The target is a bacterial protein containing a MIP18 family-like domain, and the binder is a nanobody.

Target sequence: MTREEVYQAIEKVEHPEIAATLVELGMILDISVQGQTATVAMALPTLGIPEMVQVALSDSLRQPIENLGLKMEVEFFEMTDQAKNNFFQMAQARWKGSI

Starting nanobody: EVQLVESGGGLVEAGGSLRLSCVASGLLLDIFGMAWFRQVPGQEREFVSHISFFGGSTYYADSVKGRFTISRDNAKNAMYLQMNELKPDDTAVYYCAARGIFGFSIRDEGYYAFWGQGTQVTVSS

The site combines helices and loops. The target's helices supply M52, V53, A56 and L57 in one stretch and F87, F88, A91 and Q92 in another, while its loops include H15 to I18, P45 to P50, and a tail bearing W95, S98 and I99. Numbering is sequential along each chain and follows no antibody scheme.

All the structures and outcomes here are computed, and none comes from an experiment. Each variant is compared with the baseline, the best design so far.

Q: Is F32V + G110P a predicted gain, a loss, or neutral for binding?

A: A large predicted loss. In the baseline, binder F32 in CDR1 rests against target T46, and binder G110 in CDR3 grazes target P50 and M52. The variant cannot be placed reliably, so its contacts are unknown. Valine may be too short, or proline may restrict the loop.

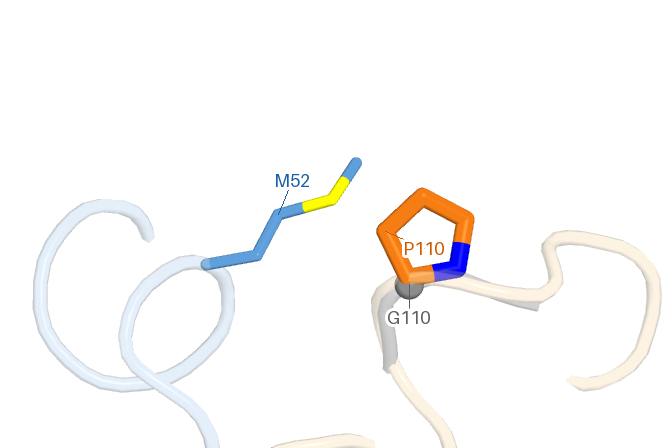
G110P laid onto the earlier pose, with the old residue in gray, the new one in orange and target M52 in blue. Only one of the repeated predictions is pictured each time, with dashes for its possible hydrogen bonds; the text follows the consensus of the predictions, so the two can differ.

Q: What would you expect from S57L + I106H + A113F?

A: Expect much weaker binding. Binder S57 hydrogen-bonds to target W95, while binder I106 and A113 touch target S98 and P50, respectively. Leucine lacks serine's hydroxyl, and the two new rings may fit poorly, but no dependable structure shows which matters.

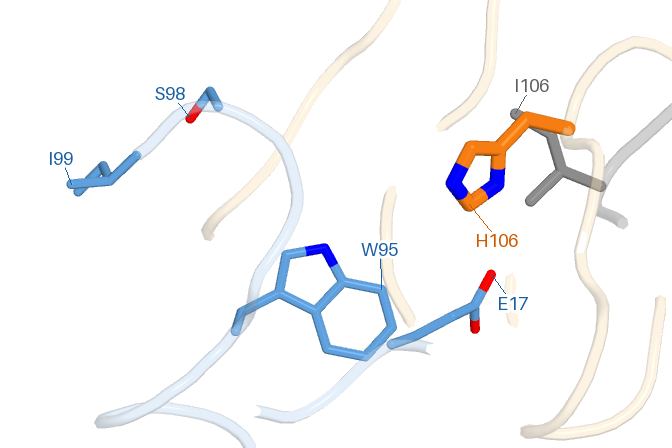
I106H with target E17, W95, S98 and I99.

Q: Is predicted binding lost with Y59H + Y111L?

A: Yes, it is predicted to decline sharply. Binder Y59 lies against target S98 and hydrogen-bonds to its backbone, and binder Y111 covers target M52 and V53. The shorter replacements might not reach as well, although their placement is uncertain and neither can be blamed alone.

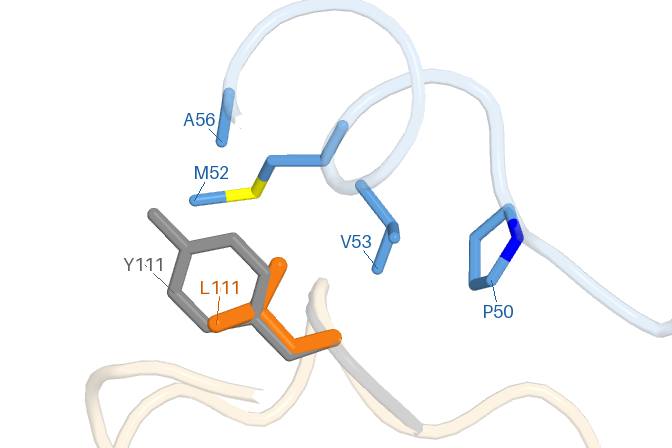
Y111L laid onto the earlier pose, with target P50, M52, V53 and A56.

Q: Does I101P + A113S hurt modelled binding?

A: Yes, it hurts badly in the model, leaving no convincing pose. Binder I101 contacts target F87 and W95 and makes a backbone hydrogen bond to target H15. Proline constrains the backbone and has no amide hydrogen, which could upset that arrangement. Serine also adds polarity where binder A113 meets target P50.

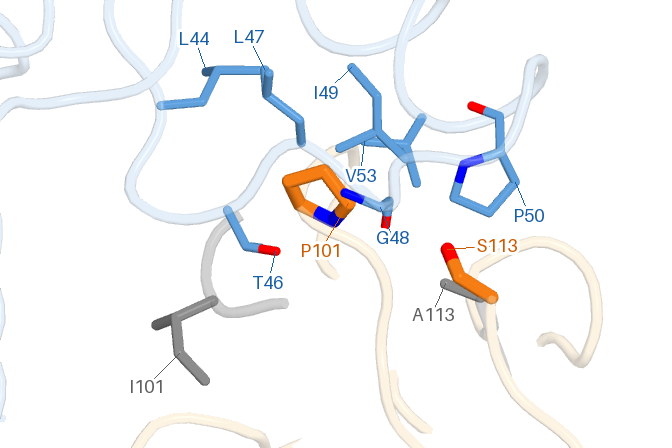
I101P + A113S laid onto the earlier pose, with target L44, T46 to P50, and V53.

Q: Does S105T + Y111R leave predicted binding unchanged?

A: No, predicted binding goes far down. Binder S105 hydrogen-bonds to the backbone of target I99, and threonine keeps a hydroxyl but adds a methyl group. Arginine brings charge to a position facing the target's nonpolar M52 and V53. That mismatch is plausible, though the new contacts are unresolved.

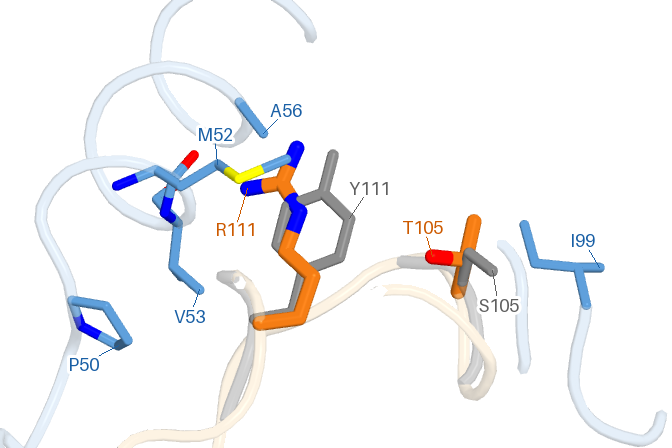
S105T + Y111R laid onto the earlier pose, with target M52, V53 and I99.

Q: Would you label F54L + R99T + Y111E a gain, a loss, or neutral?

A: A heavy loss in computed binding, with no trustworthy pose. Threonine cannot reproduce binder R99's salt bridge to target E17. The other edits remove binder F54's ring from target Q92 and W95 and again put charge beside target M52 and V53. Any of these could contribute.

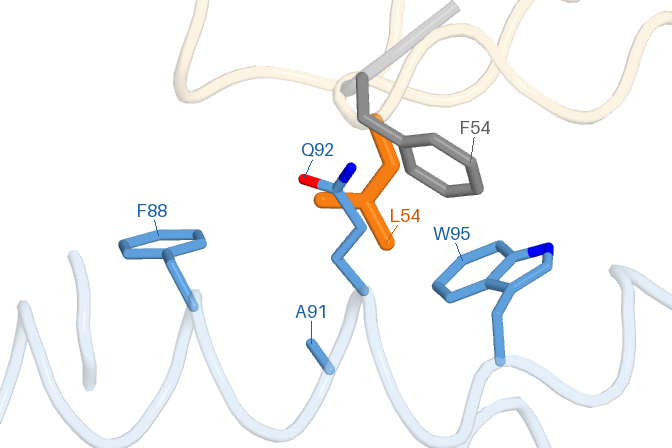
F54L laid onto the earlier pose, with target F88, A91, Q92 and W95.

Q: What should happen if the binder carries F104Y + G110S?

A: Expect far weaker binding. Binder F104 sits on target V53, A56 and L57, a greasy patch where an added hydroxyl could be costly to bury. Replacing binder G110 may also limit the loop's shapes. The modelled complex is too uncertain to separate these ideas.

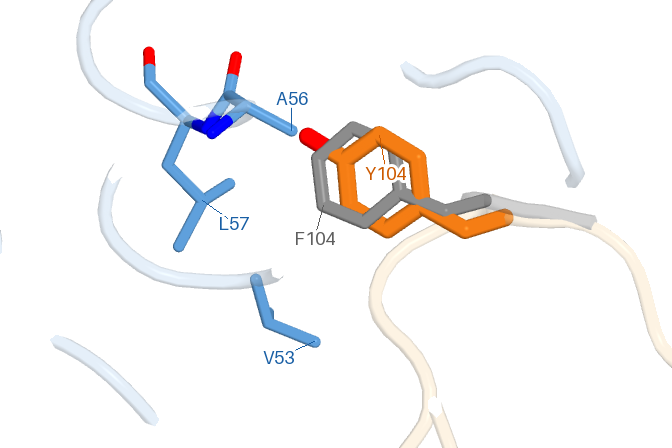
F104Y with target V53, A56 and L57.

Q: Is modelled binding lost with F32Y + S52N + F54Y?

A: No, modelled binding is gained, and all three edits enter the baseline. Each keeps its predecessor's partners: binder Y32 meets target T46, binder N52 meets target W95, and binder Y54 meets target Q92 and W95. The tyrosines preserve the rings and add hydroxyls that may suit these partly polar neighbours.

Elsewhere, binder S57 and S105 lose their hydrogen bonds to the target, and binder F102 leaves target T46. The contacts alone therefore do not explain the gain.

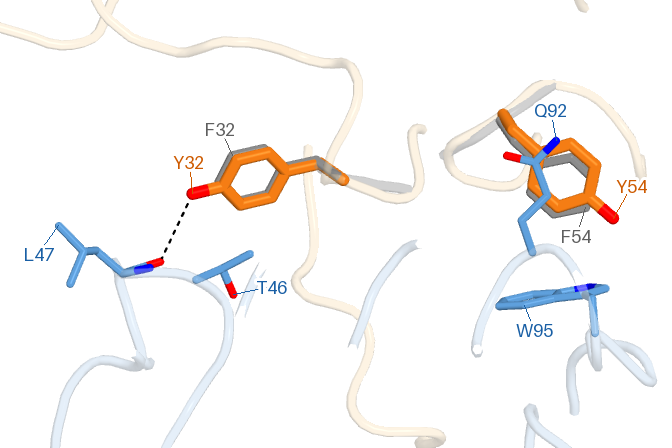
F32Y + F54Y with target T46, L47, Q92 and W95.

Q: Does F53W + I101P + F102L hurt predicted binding?

A: Yes, the predicted damage is severe. Binder F53 nestles among target F88, A91, Q92 and W95, and binder F102 among target L44, P45, I49, V53 and L57. Tryptophan may crowd the first spot and leucine underfill the second, while I101P is again a suspect. No reliable pose settles it.

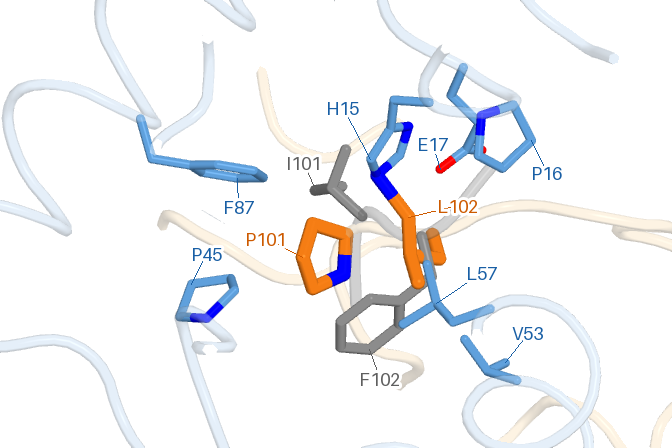
I101P + F102L with target H15, E17, P45, V53, L57 and F87.

Q: Does I101Y + G103S + F104R leave computed binding as it is?

A: No, computed binding drops steeply, and the binder's placement becomes unclear. In the baseline, binder G103 makes a backbone hydrogen bond to target E17, and a side chain there might interfere. The flanking edits add bulk and charge at two positions that make hydrophobic contacts.

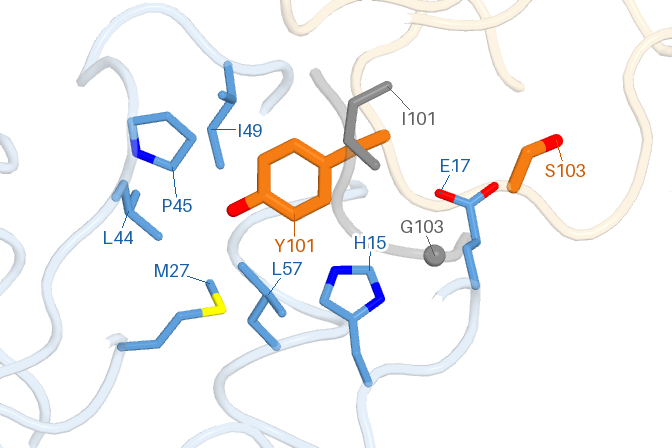
I101Y + G103S with target H15, E17, L44, P45, I49 and L57.

Q: Does Y59F + F102Q count as a predicted gain, a loss, or neutral?

A: A major predicted loss. Binder Y59 gives up the hydroxyl that presumably bonds to the backbone of target S98, and a polar amide replaces binder F102 in its hydrophobic pocket. Both look costly, though there is no credible new structure to inspect.

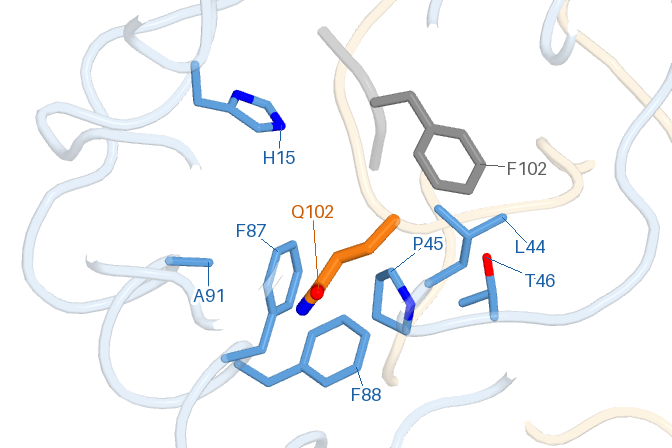
F102Q laid onto the earlier pose, with target H15, L44, P45, T46 and F87.

Q: What would you expect from Y54A + R107K + D108T?

A: Expect roughly unchanged binding, so the baseline stays. Binder A54 keeps contact with target Q92 but loses W95. Binder K107 drops arginine's glancing contact with target I99, and binder T108 only brushes target M52, as aspartate does. Meanwhile, binder I101 picks up target F88. The ring at binder position 54 seems dispensable here, though the other changes may compensate.

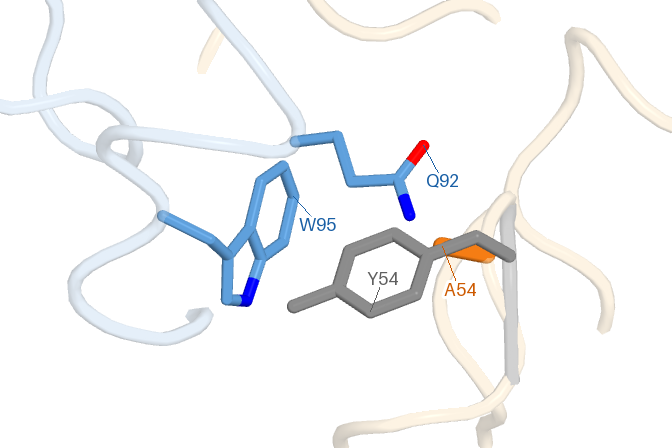
Y54A with target Q92 and W95.

Q: Is predicted binding lost with D108I + Y111I?

A: No, predicted binding improves, and both edits join the baseline. Where binder D108 hardly reaches target M52, I108 settles against it. Binder I111 keeps target V53 but gives up tyrosine's contact with target M52.

Two nonpolar side chains now share this patch and a nearby charge is gone, which may explain the gain, although neither edit is tested alone. Binder position 111 evidently needs no ring in this setting, so the earlier loss with leucine could reflect Y59H, side-chain shape or the absence of I108.

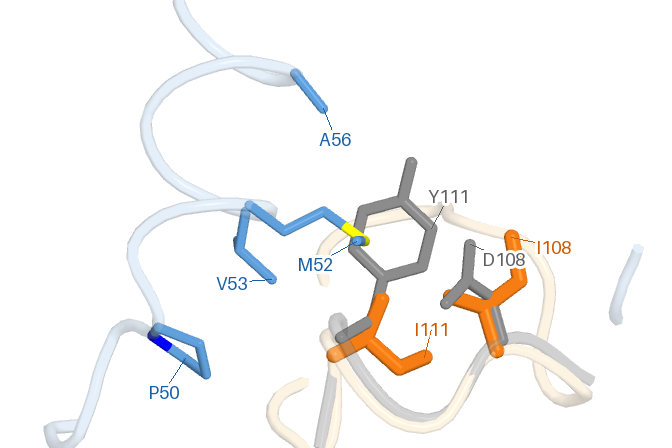
D108I + Y111I with target P50, M52, V53 and A56.

Q: Does Y54S + I101T + S105Y hurt computed binding?

A: Yes, computed binding suffers greatly, and no clear pose emerges. Threonine offers target F87 and W95 less nonpolar surface than binder I101 does. Tyrosine may not fit where binder S105, in this baseline, again bonds to the backbone of target I99. Y54S is a weaker suspect, given the earlier tolerance of alanine.

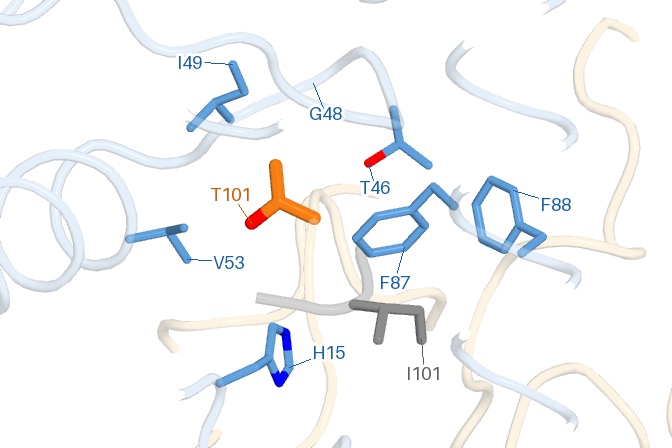
I101T laid onto the earlier pose, with target H15, T46, F87 and F88.

Q: Does Y32L + G110D leave modelled binding unchanged?

A: No, modelled binding falls a long way. Leucine removes the binder's ring from target T46, and aspartate adds a charged side chain near target P50 and M52. The new contacts cannot be read reliably, so lost packing, misplaced charge and loop strain all remain possible.

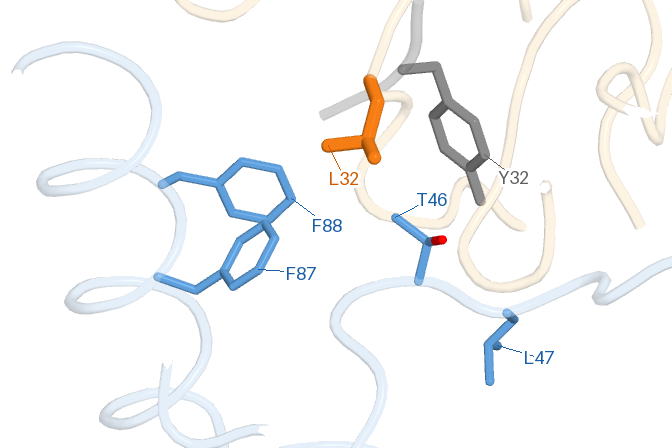
Y32L laid onto the earlier pose, with target T46, L47, F87 and F88.

Q: How would you label Y32T + Y59L: gain, loss, or neutral?

A: A large loss in predicted binding, without a settled pose. The binder gives up its rings against target T46 and S98, and leucine's side chain cannot hydrogen-bond to the latter's backbone. Either edit could be responsible.

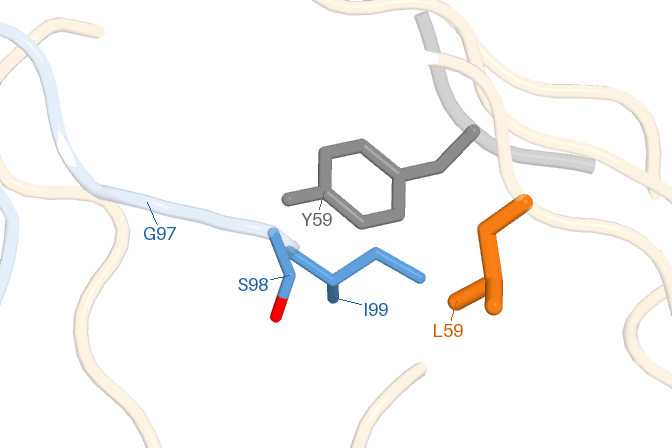
Y59L with target G97, S98 and I99.

The best design overall carries F32Y + S52N + F54Y + D108I + Y111I. It is predicted to be far better than the starting nanobody, and its interface is modelled with confidence.

Final sequence: EVQLVESGGGLVEAGGSLRLSCVASGLLLDIYGMAWFRQVPGQEREFVSHINFYGGSTYYADSVKGRFTISRDNAKNAMYLQMNELKPDDTAVYYCAARGIFGFSIRIEGIYAFWGQGTQVTVSS

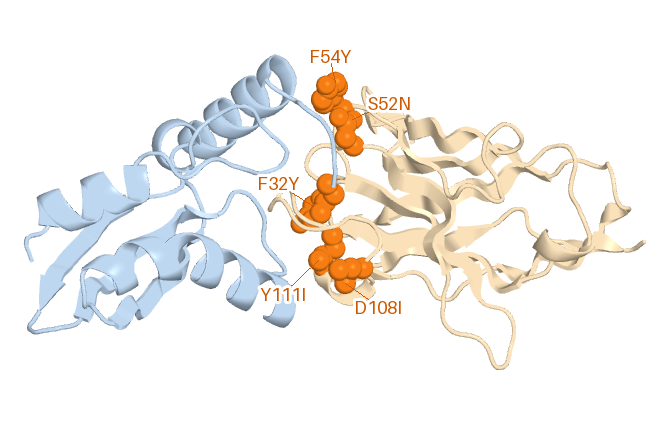
The final complex, with the target in pale blue, the binder in pale orange and the side chains that differ from the start as orange spheres.

So what does this target want? The predictions favor a hydrophobic CDR3: binder I101 against target F87 and W95, binder F102 among target L44, P45, V53 and L57, and binder F104 on target M52 and A56. Isoleucines at binder positions 108 and 111 add coverage of target M52 and V53. In the other loops, they favor a ring at binder position 32 against target T46, with binder N52, F53 and Y54 around target W95, though position 54 appears more forgiving.

The favored design also keeps its polar anchors. Binder R99 and the backbone of G103 engage target E17, the backbone of binder I101 bonds to target H15, and binder Y59, S105 and I106 hold the target's backbone at S98 and I99.

The predictions disfavor variants that disturb binder residues 101 to 104, put charge at 111, remove the ring at 32, or replace Y59, S105 or G110. Because those edits always come with others, each warning is an inference. The best-supported approach is to preserve the CDR3 core and its hydrogen bonds while offering nonpolar side chains to the target's M52 and V53.